Designing a minibinder against a Thermosediminibacter nucleotidyltransferase domain

The target is a polymerase beta nucleotidyltransferase domain-containing protein from Thermosediminibacter, possibly just one domain of it: MARTAKDMTSEERQIYKKFLRQKSILEKKALEERYEEAWNSAKKAAELLYTKFRAERVLVFGSLTDRSRFNKWSDIDIAVSGLADEIFFKAVAEVTSLDSKFKIDLIDLDNCAASLKERIDREGVRM

The starting binder has 65 residues: MRKGETKKEERERIEKAAFNMIKSLENQIEELIRQGAPGSEIEERIKQIEGAKKRRRKSLDMVDQ

Structure prediction before any mutation:
Amino acid sequence: MARTAKDMTSEERQIYKKFLRQKSILEKKALEERYEEAWNSAKKAAELLYTKFRAERVLVFGSLTDRSRFNKWSDIDIAVSGLADEIFFKAVAEVTSLDSKFKIDLIDLDNCAASLKERIDREGVRM
Amino acid sequence: MRKGETKKEERERIEKAAFNMIKSLENQIEELIRQGAPGSEIEERIKQIEGAKKRRRKSLDMVDQ
Repeated sequence: MARTAKDMTSEERQIYKKFLRQKSILEKKALEERYEEAWNSAKKAAELLYTKFRAERVLVFGSLTDRSRFNKWSDIDIAVSGLADEIFFKAVAEVTSLDSKFKIDLIDLDNCAASLKERIDREGVRM
Repeated sequence: MRKGETKKEERERIEKAAFNMIKSLENQIEELIRQGAPGSEIEERIKQIEGAKKRRRKSLDMVDQ
């Protein structure tokens, strides 16, 4: 049975719809897994900051704290306070290279805009 | 295997981290200028850059100790 490229049968449309639905399910599942991985990396970063670098406070903020804002391009946003000057960039270097799957942005609460600090204090998840 | 190989790697990581942070702050200043932001916003980033340069020096000195 010959058909033109413009015409899809009802059956061909159903197969196409099923394919698109399956793709959407796989993409949602992959995003859920990435979200969990991002939180695992954030926890490892916080542990490193507390135990090796003696941070006073570590918070996660940004899209990781709101699943509806999280996507496959999302960074991990971490705020820290209490790092000594002489170890500060060693800490930044180790945290930002902790997991190649995610860009980790480290904000220094002791040297950031007051409005940003207030937002992080209000909305962040203390680790 | 000498101290330079381990300390050299640590110095390089510190330099890269400081460079990236300072560059990011410079990019923020450039964007603030394009937006016509108040000078106080620009001055705040300049102070953060000065602080980062001080901490870079202290961090590098610590590696040498």

The site centers on a target helix carrying F88, F89, K90, V92 and A93. Nearby are an acidic loop with D85 and E86, a strand with D108, and a loop with N111, C112 and A113. The binder meets this surface with two helices.

Nothing here is measured in a lab, as every structure and outcome is a computed prediction. Each step mutates the binder and compares it with the best design so far, the incumbent.

1. What does A18I do on helix 1? It is predicted to be severely damaging. Alanine rests against target F89, whereas with isoleucine no reliable bound arrangement emerges. The likely explanation is that a branched side chain needs more room than the ring leaves.

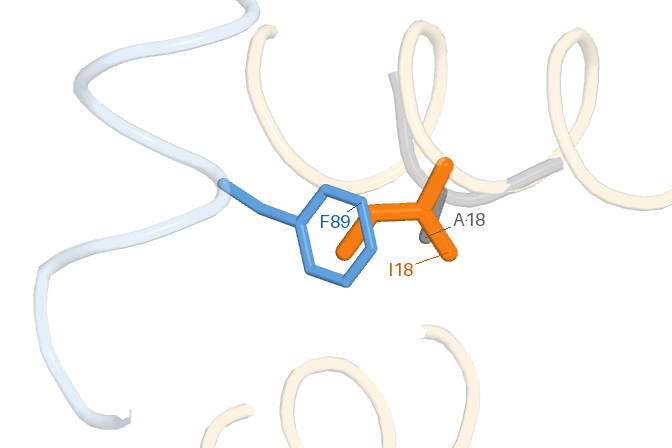
Close-up of A18I laid onto the incumbent's pose beside F89, with the old side chain gray, the new one orange and target residues blue. Throughout, dashed lines are the polar contacts of just the one model drawn; the description keeps to bonds found in a majority of the models.

2. How does I14V fare, one turn earlier on that helix? This mutation is predicted to be advantageous. Isoleucine touches target F89, while the shorter valine touches both F89 and K90, perhaps because it lets the helix settle closer. V14 joins the incumbent.

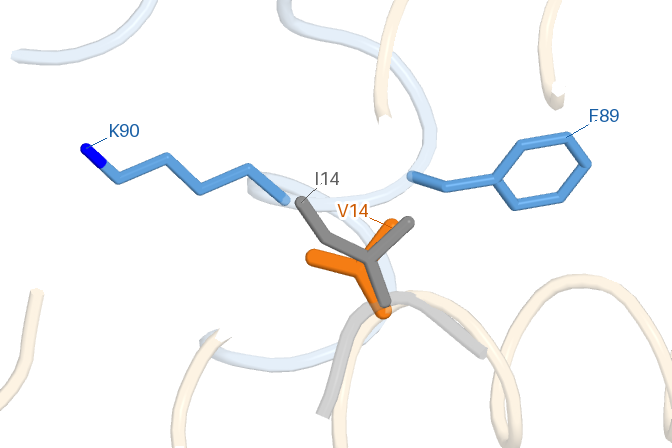
Close-up of I14V with target F89 and K90.

3. What follows from A52G on helix 2? The prediction is that it is damaging. Alanine's methyl group lies against target F89, which glycine only grazes. Losing that nonpolar contact probably matters, and glycine also tends to destabilize helices. A52 stays.

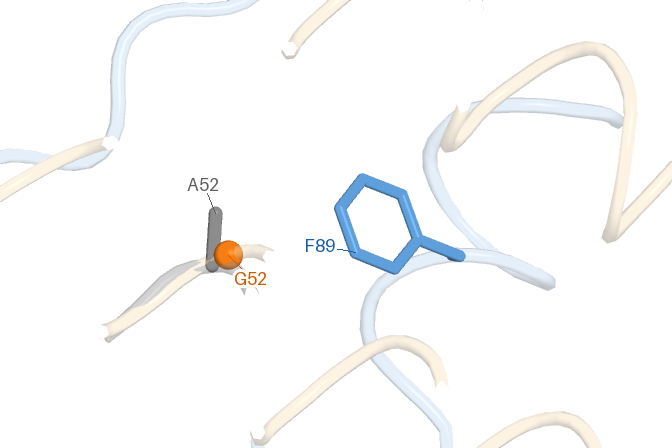
Close-up of A52G with target F89.

4. And S59V, farther along helix 2? Heavy damage is predicted. Serine hydrogen-bonds to the target backbone at D85, E86 and F89. Valine keeps no consistent contact, and the binder docks differently. With no hydroxyl to offer, it seems unable to replace serine as an anchor.

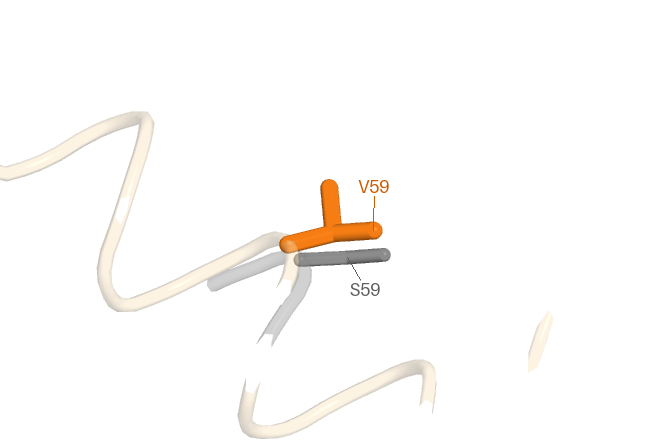
Close-up of S59V, with the incumbent laid onto the variant's pose.

5. What is the effect of M21V on helix 1? It is predicted to be very damaging. Methionine reaches both F88 and F89 on the target, but valine reaches only F89. Binder E10 also loses its packing against target K90, as does Q48 against N111. Valine is probably too short to span this hydrophobic patch.

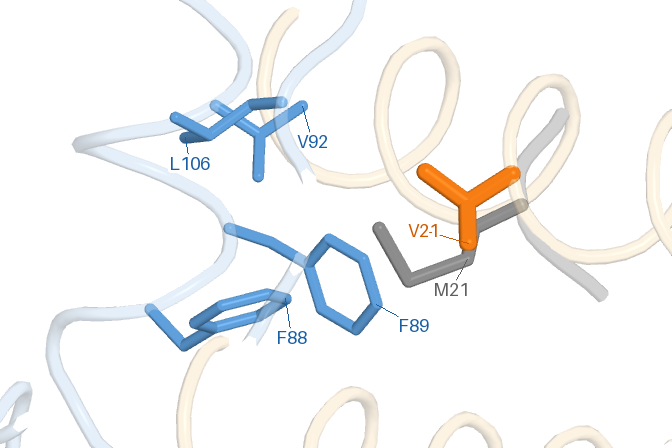
Close-up of M21V with target F88, F89, V92 and L106.

6. How does the design respond to R56V on helix 2? The change comes out as strongly damaging. Both side chains lie against target F89, so the local contact does not explain the result. Elsewhere, binder V63 picks up target K90, while E10 stops packing there and R55 loses a salt bridge to target D85. The binder may be sitting slightly differently.

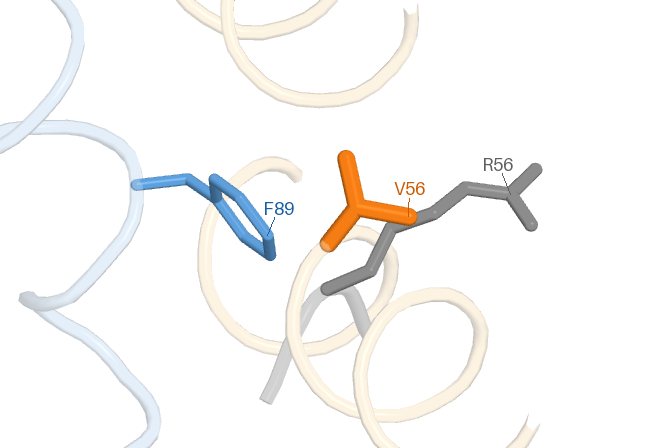
Close-up of R56V with target F89.

7. What about Q48D, also on helix 2? This one is predicted to be damaging. Glutamine leans on target N111, but aspartate hardly reaches it, and binder E44 loses contact with target A113. A short, charged side chain appears poorly suited to covering this loop.

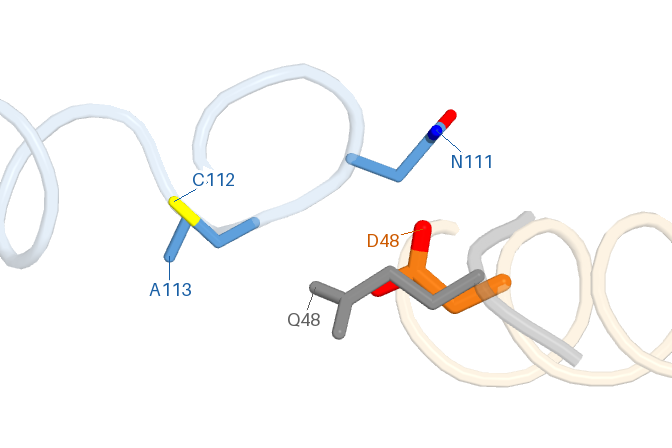
Close-up of Q48D with target N111, C112 and A113.

8. Where does A17R on helix 1 leave the design? It is predicted to be badly damaging. Alanine nestles against target V92 and A93, and the arginine variant yields no trustworthy complex. A long, charged side chain presumably cannot fit where these helices meet.

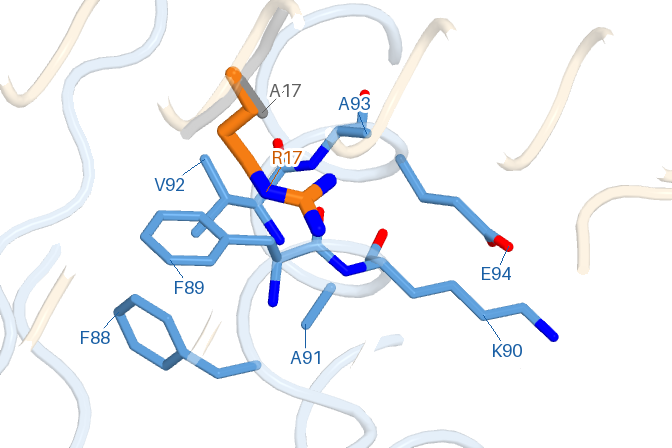
Close-up of A17R laid onto the incumbent's pose, with target residues F88 through E94.

9. What happens with E10A, early in helix 1? The predicted effect is highly damaging. Glutamate packs against target K90 and forms a salt bridge with it, although it also lies near the like-charged E94. Alanine holds no lasting contact, and binder R13 comes away from target A93. The pairing with K90 seems worth more than any relief from repulsion.

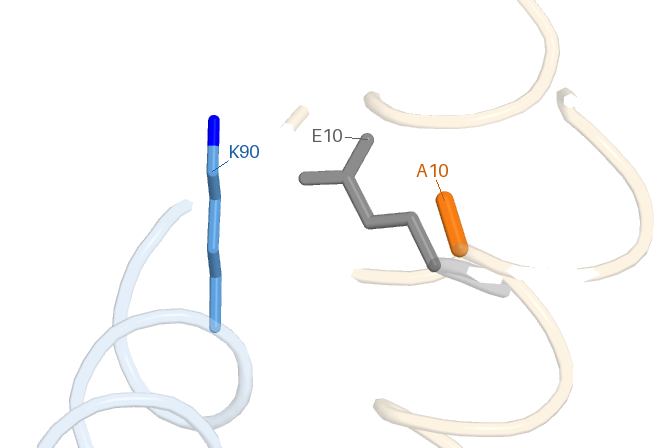
Close-up of E10A with target K90.

10. How does K58D play out on helix 2? It is predicted to be severely damaging. Lysine lies along target D85 and E86 and forms a salt bridge with D85. With aspartate, no dependable docking is found, plausibly because its negative charge would face those acidic residues.

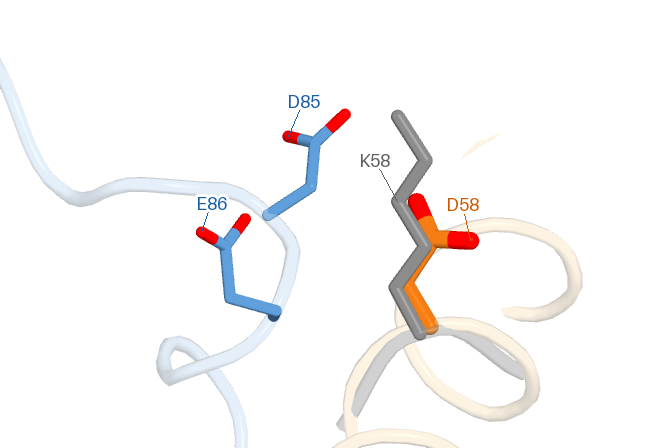
Close-up of K58D with target D85 and E86.

11. Back on helix 1, what does M21N bring? The prediction is that it is very damaging. Methionine covers target F88 and F89, while asparagine leaves the binder without a convincing placement. Taken with the valine result, this suggests that the position needs both length and nonpolar character.

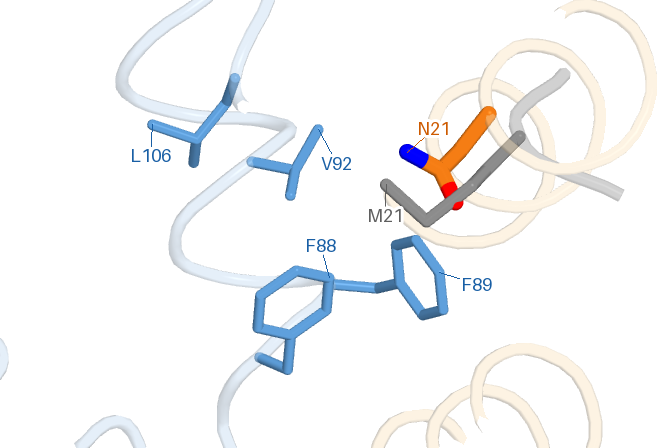
Close-up of M21N with target F88, F89, V92 and L106.

12. What comes of Q48L on helix 2? It is predicted to be advantageous. Leucine keeps glutamine's contact with target N111 and adds C112, while binder S59 gains packing against target F89. Given the aspartate result, this loop appears to prefer an uncharged side chain with enough reach, especially a hydrophobic one. L48 is carried forward alongside V14.

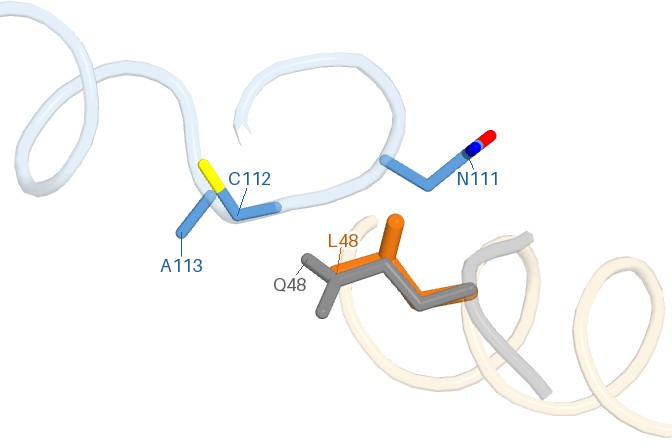
Close-up of Q48L with target N111, C112 and A113.

13. How does K58L compare with the incumbent? It is predicted to be tolerated, with essentially no change. Leucine still rests on target D85 and E86, though the salt bridge is gone. That bridge therefore looks dispensable, and aspartate's trouble more likely comes from its negative charge or poorer packing. The incumbent keeps K58.

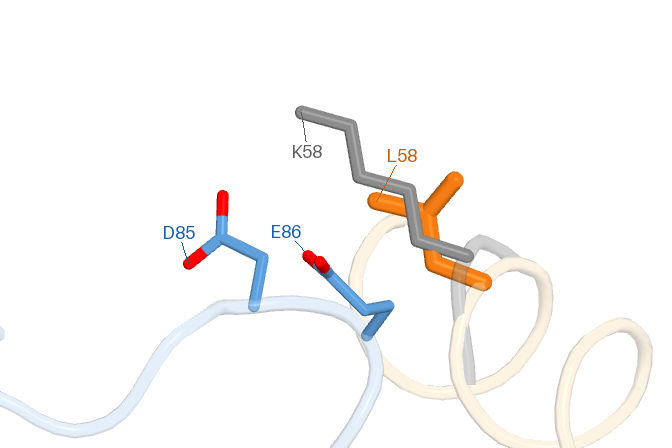
Close-up of K58L with target D85 and E86.

14. What does A18L do on helix 1? Here the mutation is predicted to be heavily damaging. Alanine's contact with target F89 gives way to a complex that cannot be modelled with confidence. Leucine and isoleucine branch at different atoms yet fare alike, which points to size as the problem.

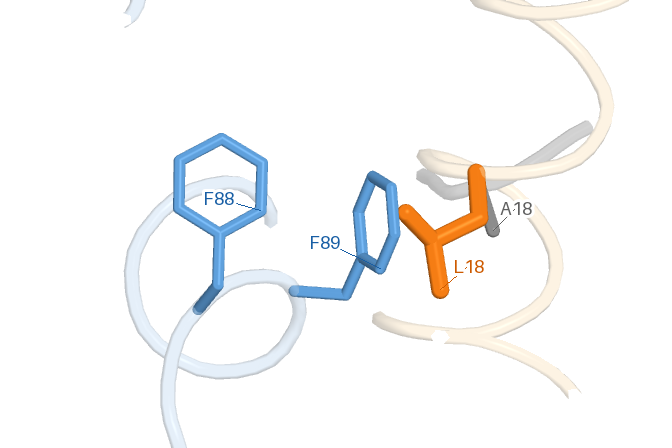
Close-up of A18L laid onto the incumbent's pose, with target F88 and F89.

15. And V14L, on the same helix? It comes out as damaging. Leucine touches target F89 and K90 just as valine does, but binder E10 loses its packing on K90, and S59 loses both its packing and its backbone hydrogen bond at F89. Since valine also outperforms isoleucine, extra bulk here may nudge neighboring contacts apart. V14 remains.

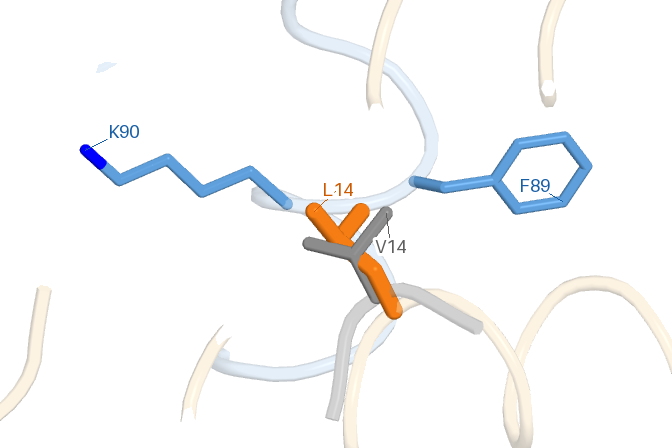
Close-up of V14L with target F89 and K90.

16. What does R55K do on helix 2? The swap is predicted to be advantageous. In the incumbent, arginine packs against target D85, F88, F89 and N111 and forms a salt bridge with D108. Lysine gives up N111 but pairs with both D85 and D108, and its compact charged tip may fit better between them. Binder L48 also gains a backbone hydrogen bond to target N111 and contact with A113. K55 is kept.

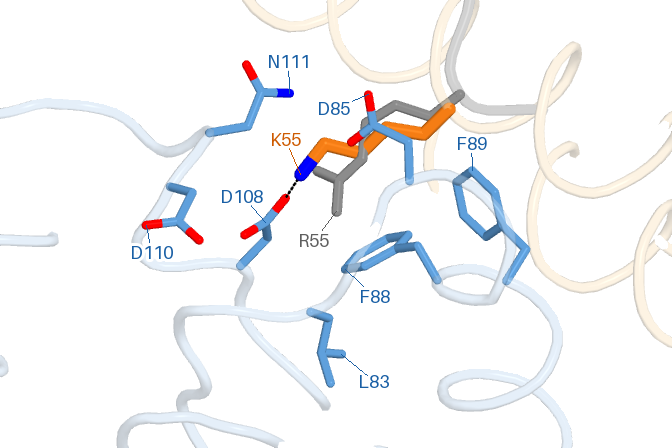
Close-up of R55K with target L83, D85, F88, F89, D108, D110 and N111.

The best design overall carries I14V+Q48L+R55K. It is predicted to be far better than the start, and its interface is modelled with confidence: MRKGETKKEERERVEKAAFNMIKSLENQIEELIRQGAPGSEIEERIKLIEGAKKKRRKSLDMVDQ

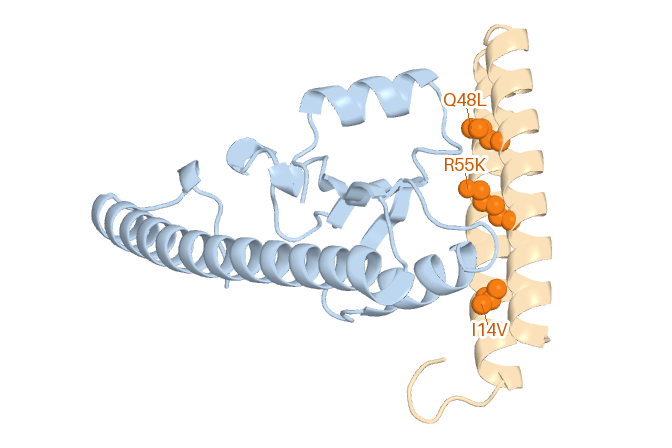
The whole final complex, with the target pale blue, the binder pale orange and the side chains that differ from the start as orange spheres.

What does this target want from a binder? The predictions favor a close, largely nonpolar fit around target F89. On the binder, that means valine at 14, alanine at 17, 18 and 52, and a long methionine at 21 to cover target F88, F89 and V92. Leucine at 48 extends the hydrophobic contact to the target loop from N111 to A113.

Around that core, the predictions favor specific polar partners: binder E10 for target K90, K55 for D85 and D108, and the S59 hydroxyl for the target backbone. Arginine is preferred over valine at binder position 56, for reasons that remain unclear, while position 58 accepts lysine or leucine.

They disfavor extra bulk at binder positions 14, 17 and 18, shorter side chains at 21, glycine at 52, and aspartate at 48 or 58. Replacing the polar groups of E10 or S59 with small nonpolar ones is also predicted to be costly.